# Designing a minibinder against a Saccharothrix immunity protein

A histidine on a short stretch of helix marks this site on immunity protein 35 of a polymorphic toxin system from Saccharothrix coeruleofusca. Beside it run an exposed strand edge and an acidic loop. All structures and outcomes here were computed, with effects on binding predicted from modelled interfaces rather than measured.

Target sequence: MTEPTHDPDQNLTRVLTRLAQDTAPRLFAIATYDTDTENDTIAAWGLAFPEHAYAVSTDSAFQIHTDTPQGALRHFDDGDTAPRLVWLPDNTATPTR

Starting binder: SSREKTTLYFKDKNGKPVDAIIETVDGVKTFYARNAGEKEFIEISKEELRELLEPFKPLIRFLDN

Modelled complex:
Amino acid sequence: MTEPTHDPDQNLTRVLTRLAQDTAPRLFAIATYDTDTENDTIAAWGLAFPEHAYAVSTDSAFQIHTDTPQGALRHFDDGDTAPRLVWLPDNTATPTR
Amino acid sequence: SSREKTTLYFKDKNGKPVDAIIETVDGVKTFYARNAGEKEFIEISKEELRELLEPFKPLIRFLDN
Repeated sequence: MTEPTHDPDQNLTRVLTRLAQDTAPRLFAIATYDTDTENDTIAAWGLAFPEHAYAVSTDSAFQIHTDTPQGALRHFDDGDTAPRLVWLPDNTATPTR
Repeated sequence: SSREKTTLYFKDKNGKPVDAIIETVDGVKTFYARNAGEKEFIEISKEELRELLEPFKPLIRFLDN
């Protein structure tokens, strides 16, 4: 029985995984106050890249591409309460050194 | 001068996929739309975009503000 111990595909996967970790966009949410339920809700999820942002509404009804996450935020103003931009931690909580 | 651009991707009330652009230059909004898959955007009025966005109340409010 032979044990495969030097798999080039595993090495490539590790390199590509590290690249993805190092270049990942920031994850954010757009939170709003739903006056019907009187609760805060998450209206959209988004990705912030260096020069643009992309967001998808949680009901999947529309998608937004803007210059900044703040640009996407303005599309969720319902006139009663201001929507809020909520950043989630990036994947740097697992440092790779 | 200031310039902002938002691109929206949605389905209209008939389920047809539409792309729209809202461009703000020095506080003045201009609106464009196309059917998804076409290359050219066509300038449209605010009211035409409002009609396309009929199912999406929050986006309609943005057009007015």

The 65-residue binder paired its first strand with the target's strand and laid its second helix near the histidine, His75. Each variant was compared with the template, the best design up to that point, and its mutation was carried forward only if it ranked higher.

## The paired strands and their flanks

L8A shortened the binder's Leu8, a first-strand residue resting against target Ile64. The variant ranked about level with the template. Alanine only grazed target Gln63 and Ile64, but binder Thr6 now reached Ile64, which may have offset the loss.

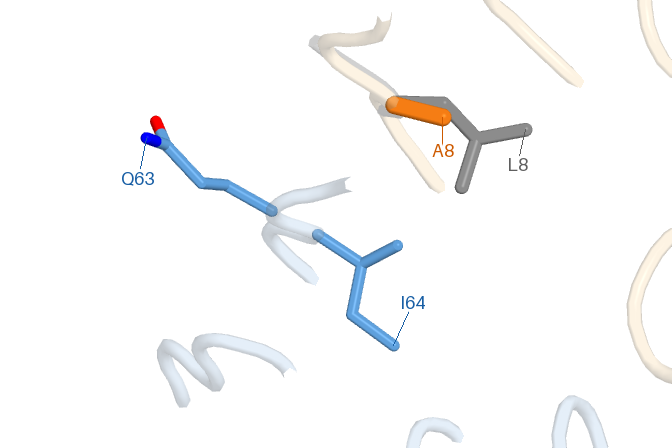
L8A beside target Gln63 and Ile64, with the old side chain gray, the new one orange and target residues blue. These views use one predicted model apiece and draw its polar contacts as dashes; some don't hold up in repeat predictions, and the text doesn't count them.

In the binder's second helix, Arg61 lay against target Asp78 and Gly79 and hydrogen-bonded to the Asp78 backbone. R61P ranked lower. Proline touched only Asp78, and binder Thr6 lost its hydrogen bond to target His75. The rigid ring may have disturbed how the helix sat.

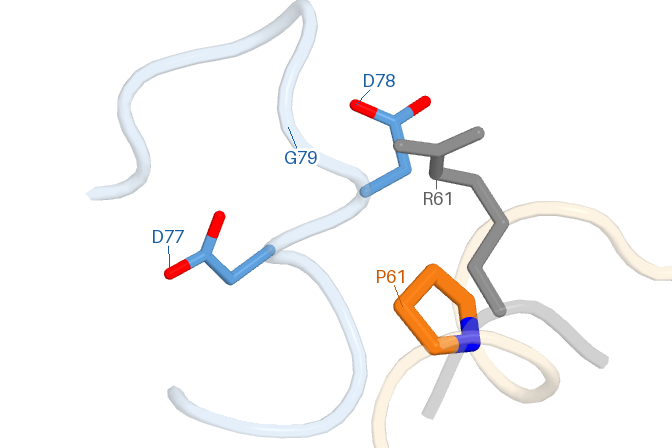
R61P with target Asp77, Asp78 and Gly79.

F56L replaced a binder loop phenylalanine that covered target Ala61 and Phe62. The ranking hardly moved. Leucine gave up Ala61 but still met target Phe62, suggesting that a smaller hydrophobic group was enough.

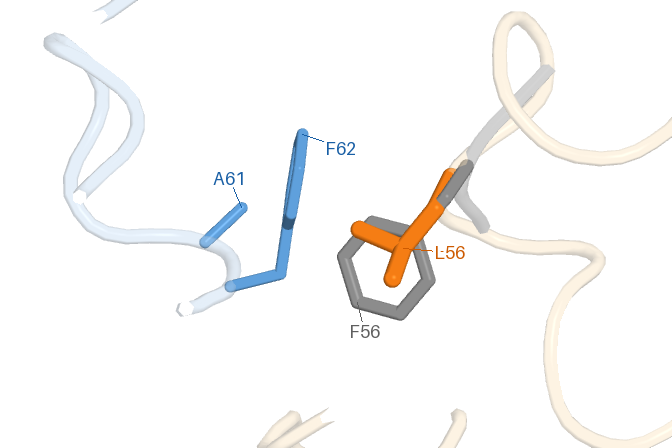
F56L near target Ala61 and Phe62.

The binder's Tyr9 paired backbone to backbone with target Gln63 and also leaned against it. With Y9A, the design ranked lower and could not be placed reliably on the target. Alanine can make the same backbone bond, so the ring's contact, or tyrosine's greater preference for strands, probably mattered.

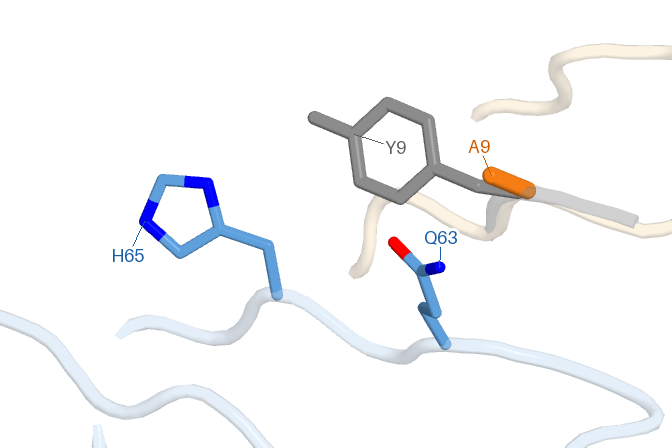
Y9A opposite target Gln63 and His65.

F10Y added a hydroxyl to the next binder residue, Phe10, which touched target Phe62. This variant ranked lower, and its binding arrangement was uncertain. A polar group may be costly in these nonpolar surroundings.

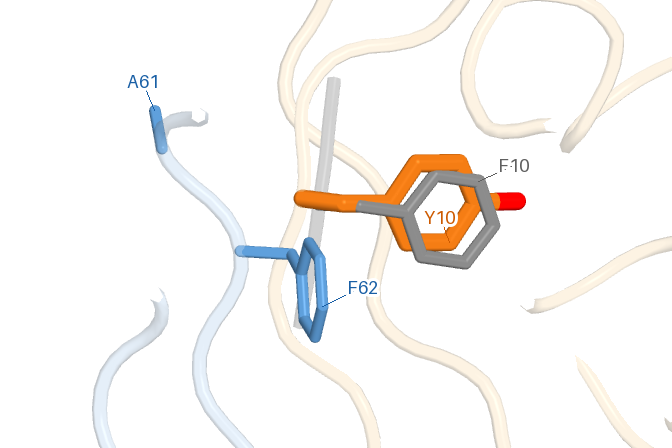
F10Y alongside target Ala61 and Phe62.

## The strand beside the target helix

Binder Thr6 nestled against target Thr66 and His75 and hydrogen-bonded to the histidine. T6I ranked below the template, with no dependable model of the complex. Isoleucine keeps threonine's branching but adds bulk and lacks the hydroxyl, and either difference could have hurt.

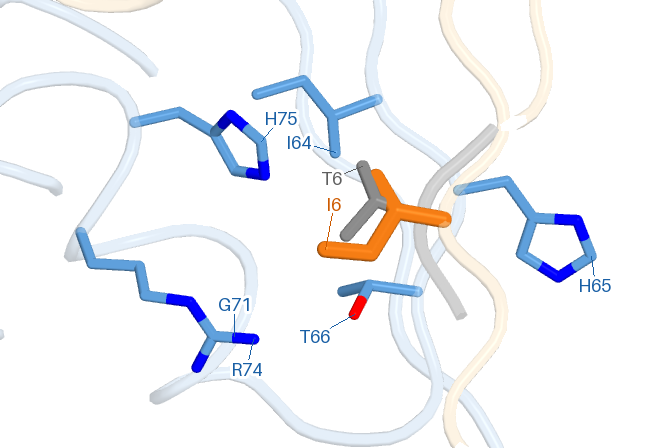
T6I among target Ile64, Thr66, Gly71 and His75.

T6S instead removed the methyl group from the same threonine. It ranked higher and became the template. Serine kept both the hydrogen bond and the close contact with target His75 while letting go of Thr66. The smaller residue probably fitted more easily between the target's strand and helix.

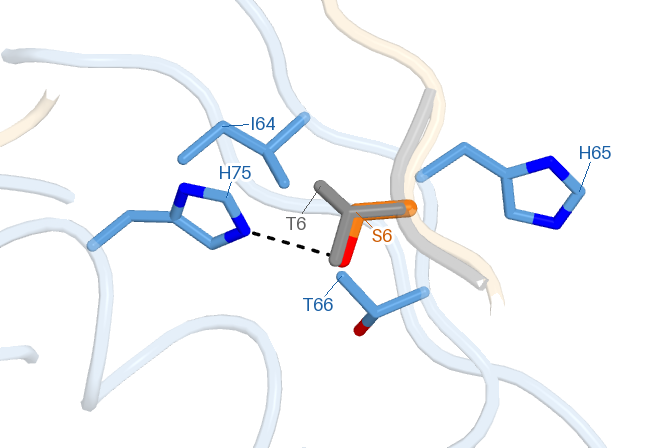
T6S with target Thr66 and His75.

Earlier in the strand, binder Glu4 formed a salt bridge with target Arg74. E4H lowered the ranking. Histidine, usually neutral, merely brushed target Asp67 and Arg74. Binder Lys5 moved its backbone hydrogen bond from target Asp67 to Thr66, binder Ser6 also bonded to Thr66, and binder Arg61 slipped off target Gly79. The new bonds apparently did not make up for the lost charge pair.

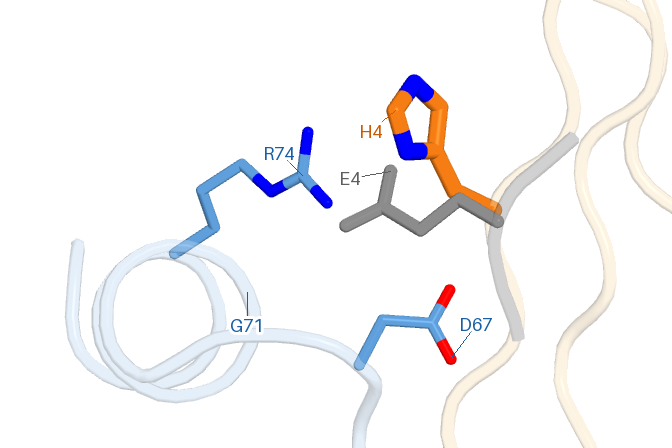
E4H near target Asp67 and Arg74.

## Aromatic contacts and the helical face

F10E put a carboxylate in place of binder Phe10, the neighbor of target Phe62 in the starting model. It ranked far lower, and no trustworthy placement emerged. As with tyrosine, polarity seemed unwelcome, although the cause could lie in the binder's own fold as well as at the interface.

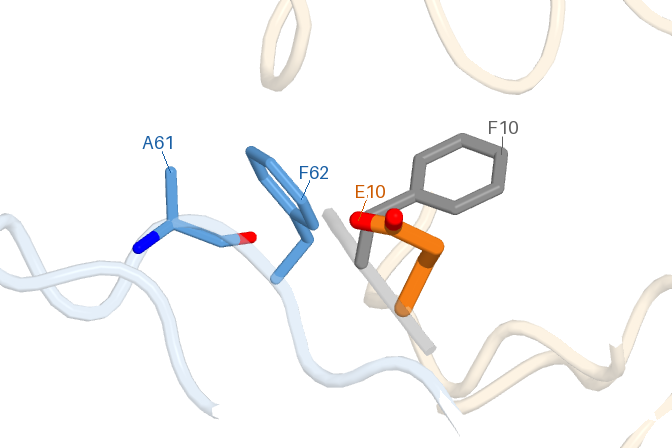
F10E beside target Ala61 and Phe62.

The binder's own Phe62, in its second helix, lay against target Arg74 and His75. F62Y ranked higher and joined T6S in the template. Tyrosine touched the same residues, so the contacts did not explain the gain. Its hydroxyl may simply suit these polar surroundings.

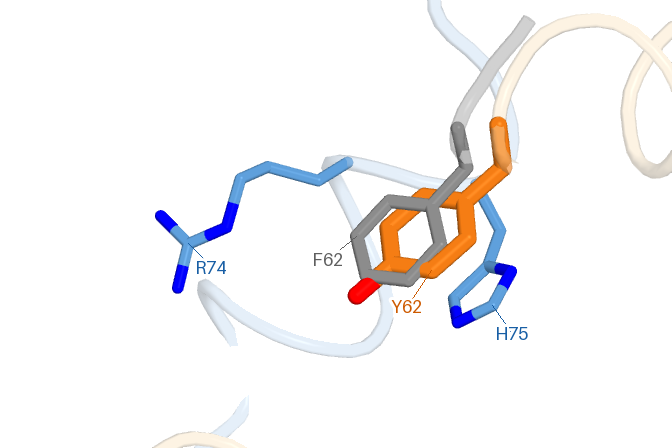
Binder mutation F62Y against target Arg74 and His75.

E4W exchanged the binder's salt-bridging Glu4 for a large aromatic residue. The design ranked much lower. Tryptophan rested on target Arg74, binder Lys5 gained a backbone hydrogen bond to target Thr66, and binder Tyr9 reached target His65. Aromatic rings can associate well with arginine, but here that seemed a poor substitute for an opposite charge.

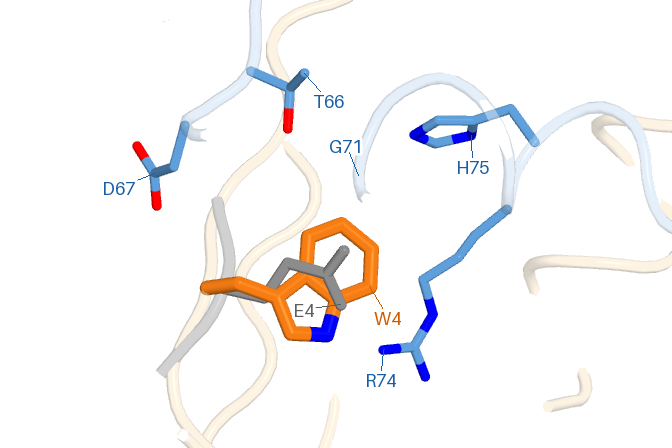
E4W with target Thr66, Asp67, Arg74 and His75.

By now, binder Arg61 touched target Asp78 and Gly79 without its earlier hydrogen bond. R61L ranked roughly the same as the template. Leucine contacted only Asp78, so a positive charge appeared dispensable despite the acidic loop. Proline had made the same contact, which pointed toward its backbone effects as the earlier problem.

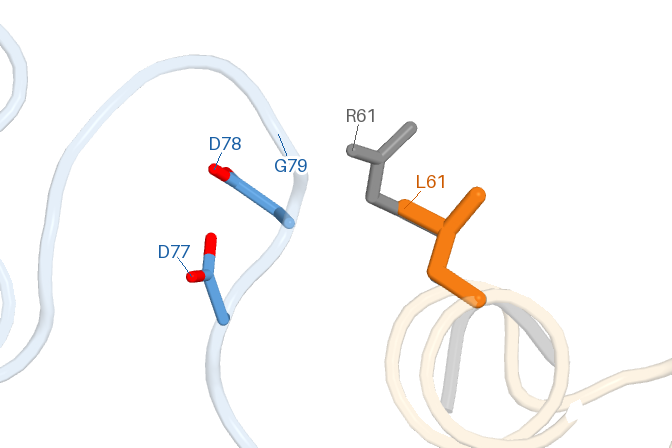
R61L by target Asp77, Asp78 and Gly79.

## Around target His75, Arg74 and the acidic loop

S6L replaced binder Ser6, which touched and hydrogen-bonded to target His75. The ranking fell sharply, and the model could not settle the binder's position. Like isoleucine, leucine probably brought too much bulk, with nothing to offer in place of the hydroxyl.

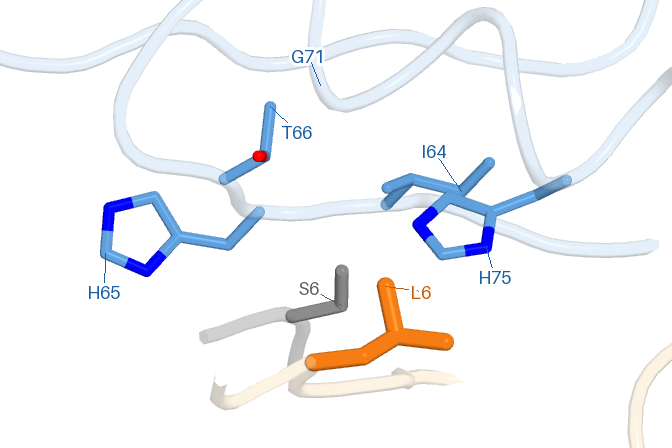
S6L among target Ile64, Thr66, Gly71 and His75.

S6N swapped that serine for a larger residue that could still hydrogen-bond. It too ranked far lower. Asparagine kept a bond to target His75 and lay against both it and Thr66, much as threonine had. The bond alone was therefore insufficient, and size or geometry likely decided the result.

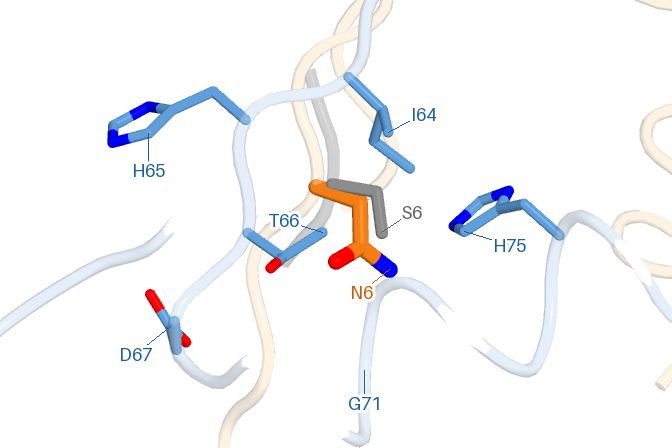
S6N near target Thr66 and His75.

E4Y placed a phenol where binder Glu4 paired with target Arg74. This variant ranked lower. Tyrosine leaned on the arginine, while binder Lys5 lost its backbone bond to target Asp67. Again, ring contact did not seem to replace the salt bridge.

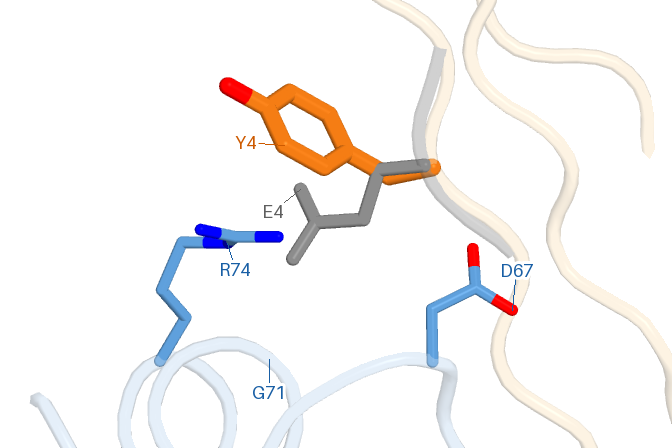
E4Y beside target Asp67 and Arg74.

E4S traded the same glutamate for a short, neutral, polar side chain. It ranked far below the template. Serine made only glancing contact with target Asp67 and Arg74, presumably lacking both the reach and the charge to hold the arginine.

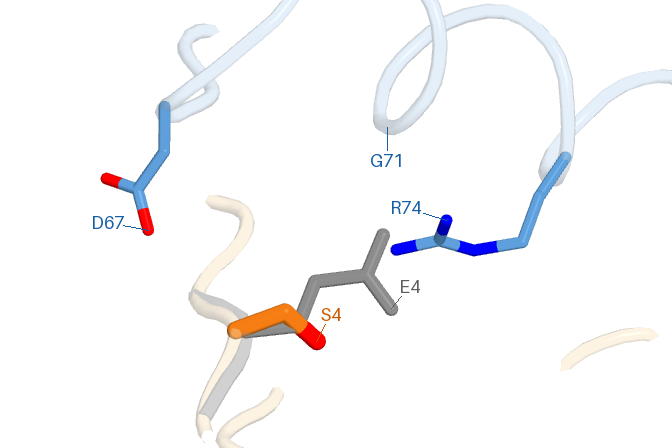
E4S facing target Asp67 and Arg74.

R61Y introduced an aromatic ring where binder Arg61 met target Asp78 and Gly79. The variant ranked higher and became the template. Tyrosine kept those contacts and extended to target Asp77. Its flat ring probably covered the loop more fully, helped by the absence of a side chain on Gly79.

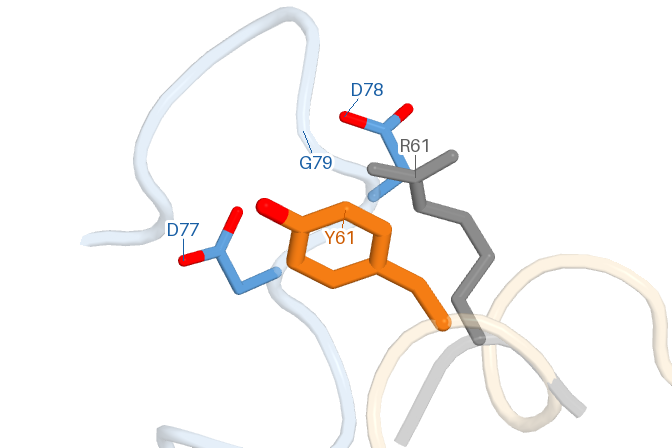
R61Y over target Asp77, Asp78 and Gly79.

E4G removed the side chain of binder Glu4, the partner of target Arg74. It ranked lower. Glycine made no lasting contact with the target, and the backbone bond from binder Lys5 to target Asp67 disappeared. Loss of the salt bridge was common to every replacement here, though it did not explain why some cost more than others.

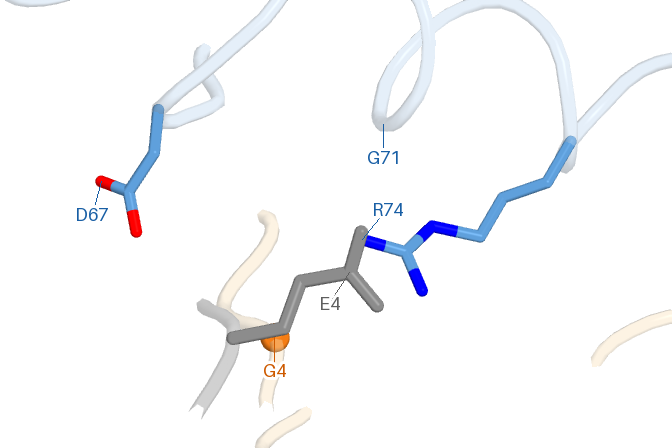
E4G near target Asp67 and Arg74.

## The whole interface

The best design combined T6S, R61Y and F62Y. It ranked far higher than the starting binder, and its interface was predicted with confidence.

Final binder: SSREKSTLYFKDKNGKPVDAIIETVDGVKTFYARNAGEKEFIEISKEELRELLEPFKPLIYYLDN

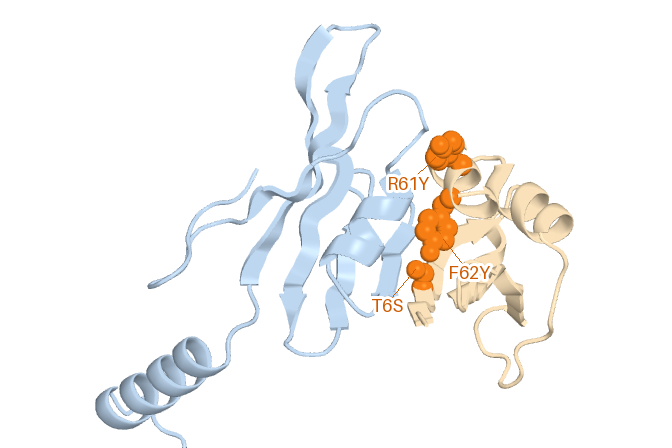
The final complex, with the target pale blue, the binder pale orange and side chains that differ from the start shown as orange spheres.

The predictions favored a binder strand anchored through backbone hydrogen bonds, from Lys5, Thr7 and Tyr9 to target Asp67, His65 and Gln63, respectively. Along that strand, they favored glutamate at position 4 to pair with target Arg74, a small hydroxyl at position 6 for target His75, and tyrosine over alanine at position 9. Phenylalanine was preferred at position 10, although it was not among the final model's interface contacts.

On the binder's second helix, the models preferred tyrosine both at position 61, over the target's acidic loop, and at position 62, against target Arg74 and His75. Binder Leu8, Phe56 and the untested Leu59 supplied hydrophobic contact around target Phe62 and Ile64, with smaller nonpolar residues tolerated at positions 8 and 56. The predictions argued against losing the negative charge at binder position 4, enlarging position 6, adding polarity at position 10 or placing proline at position 61.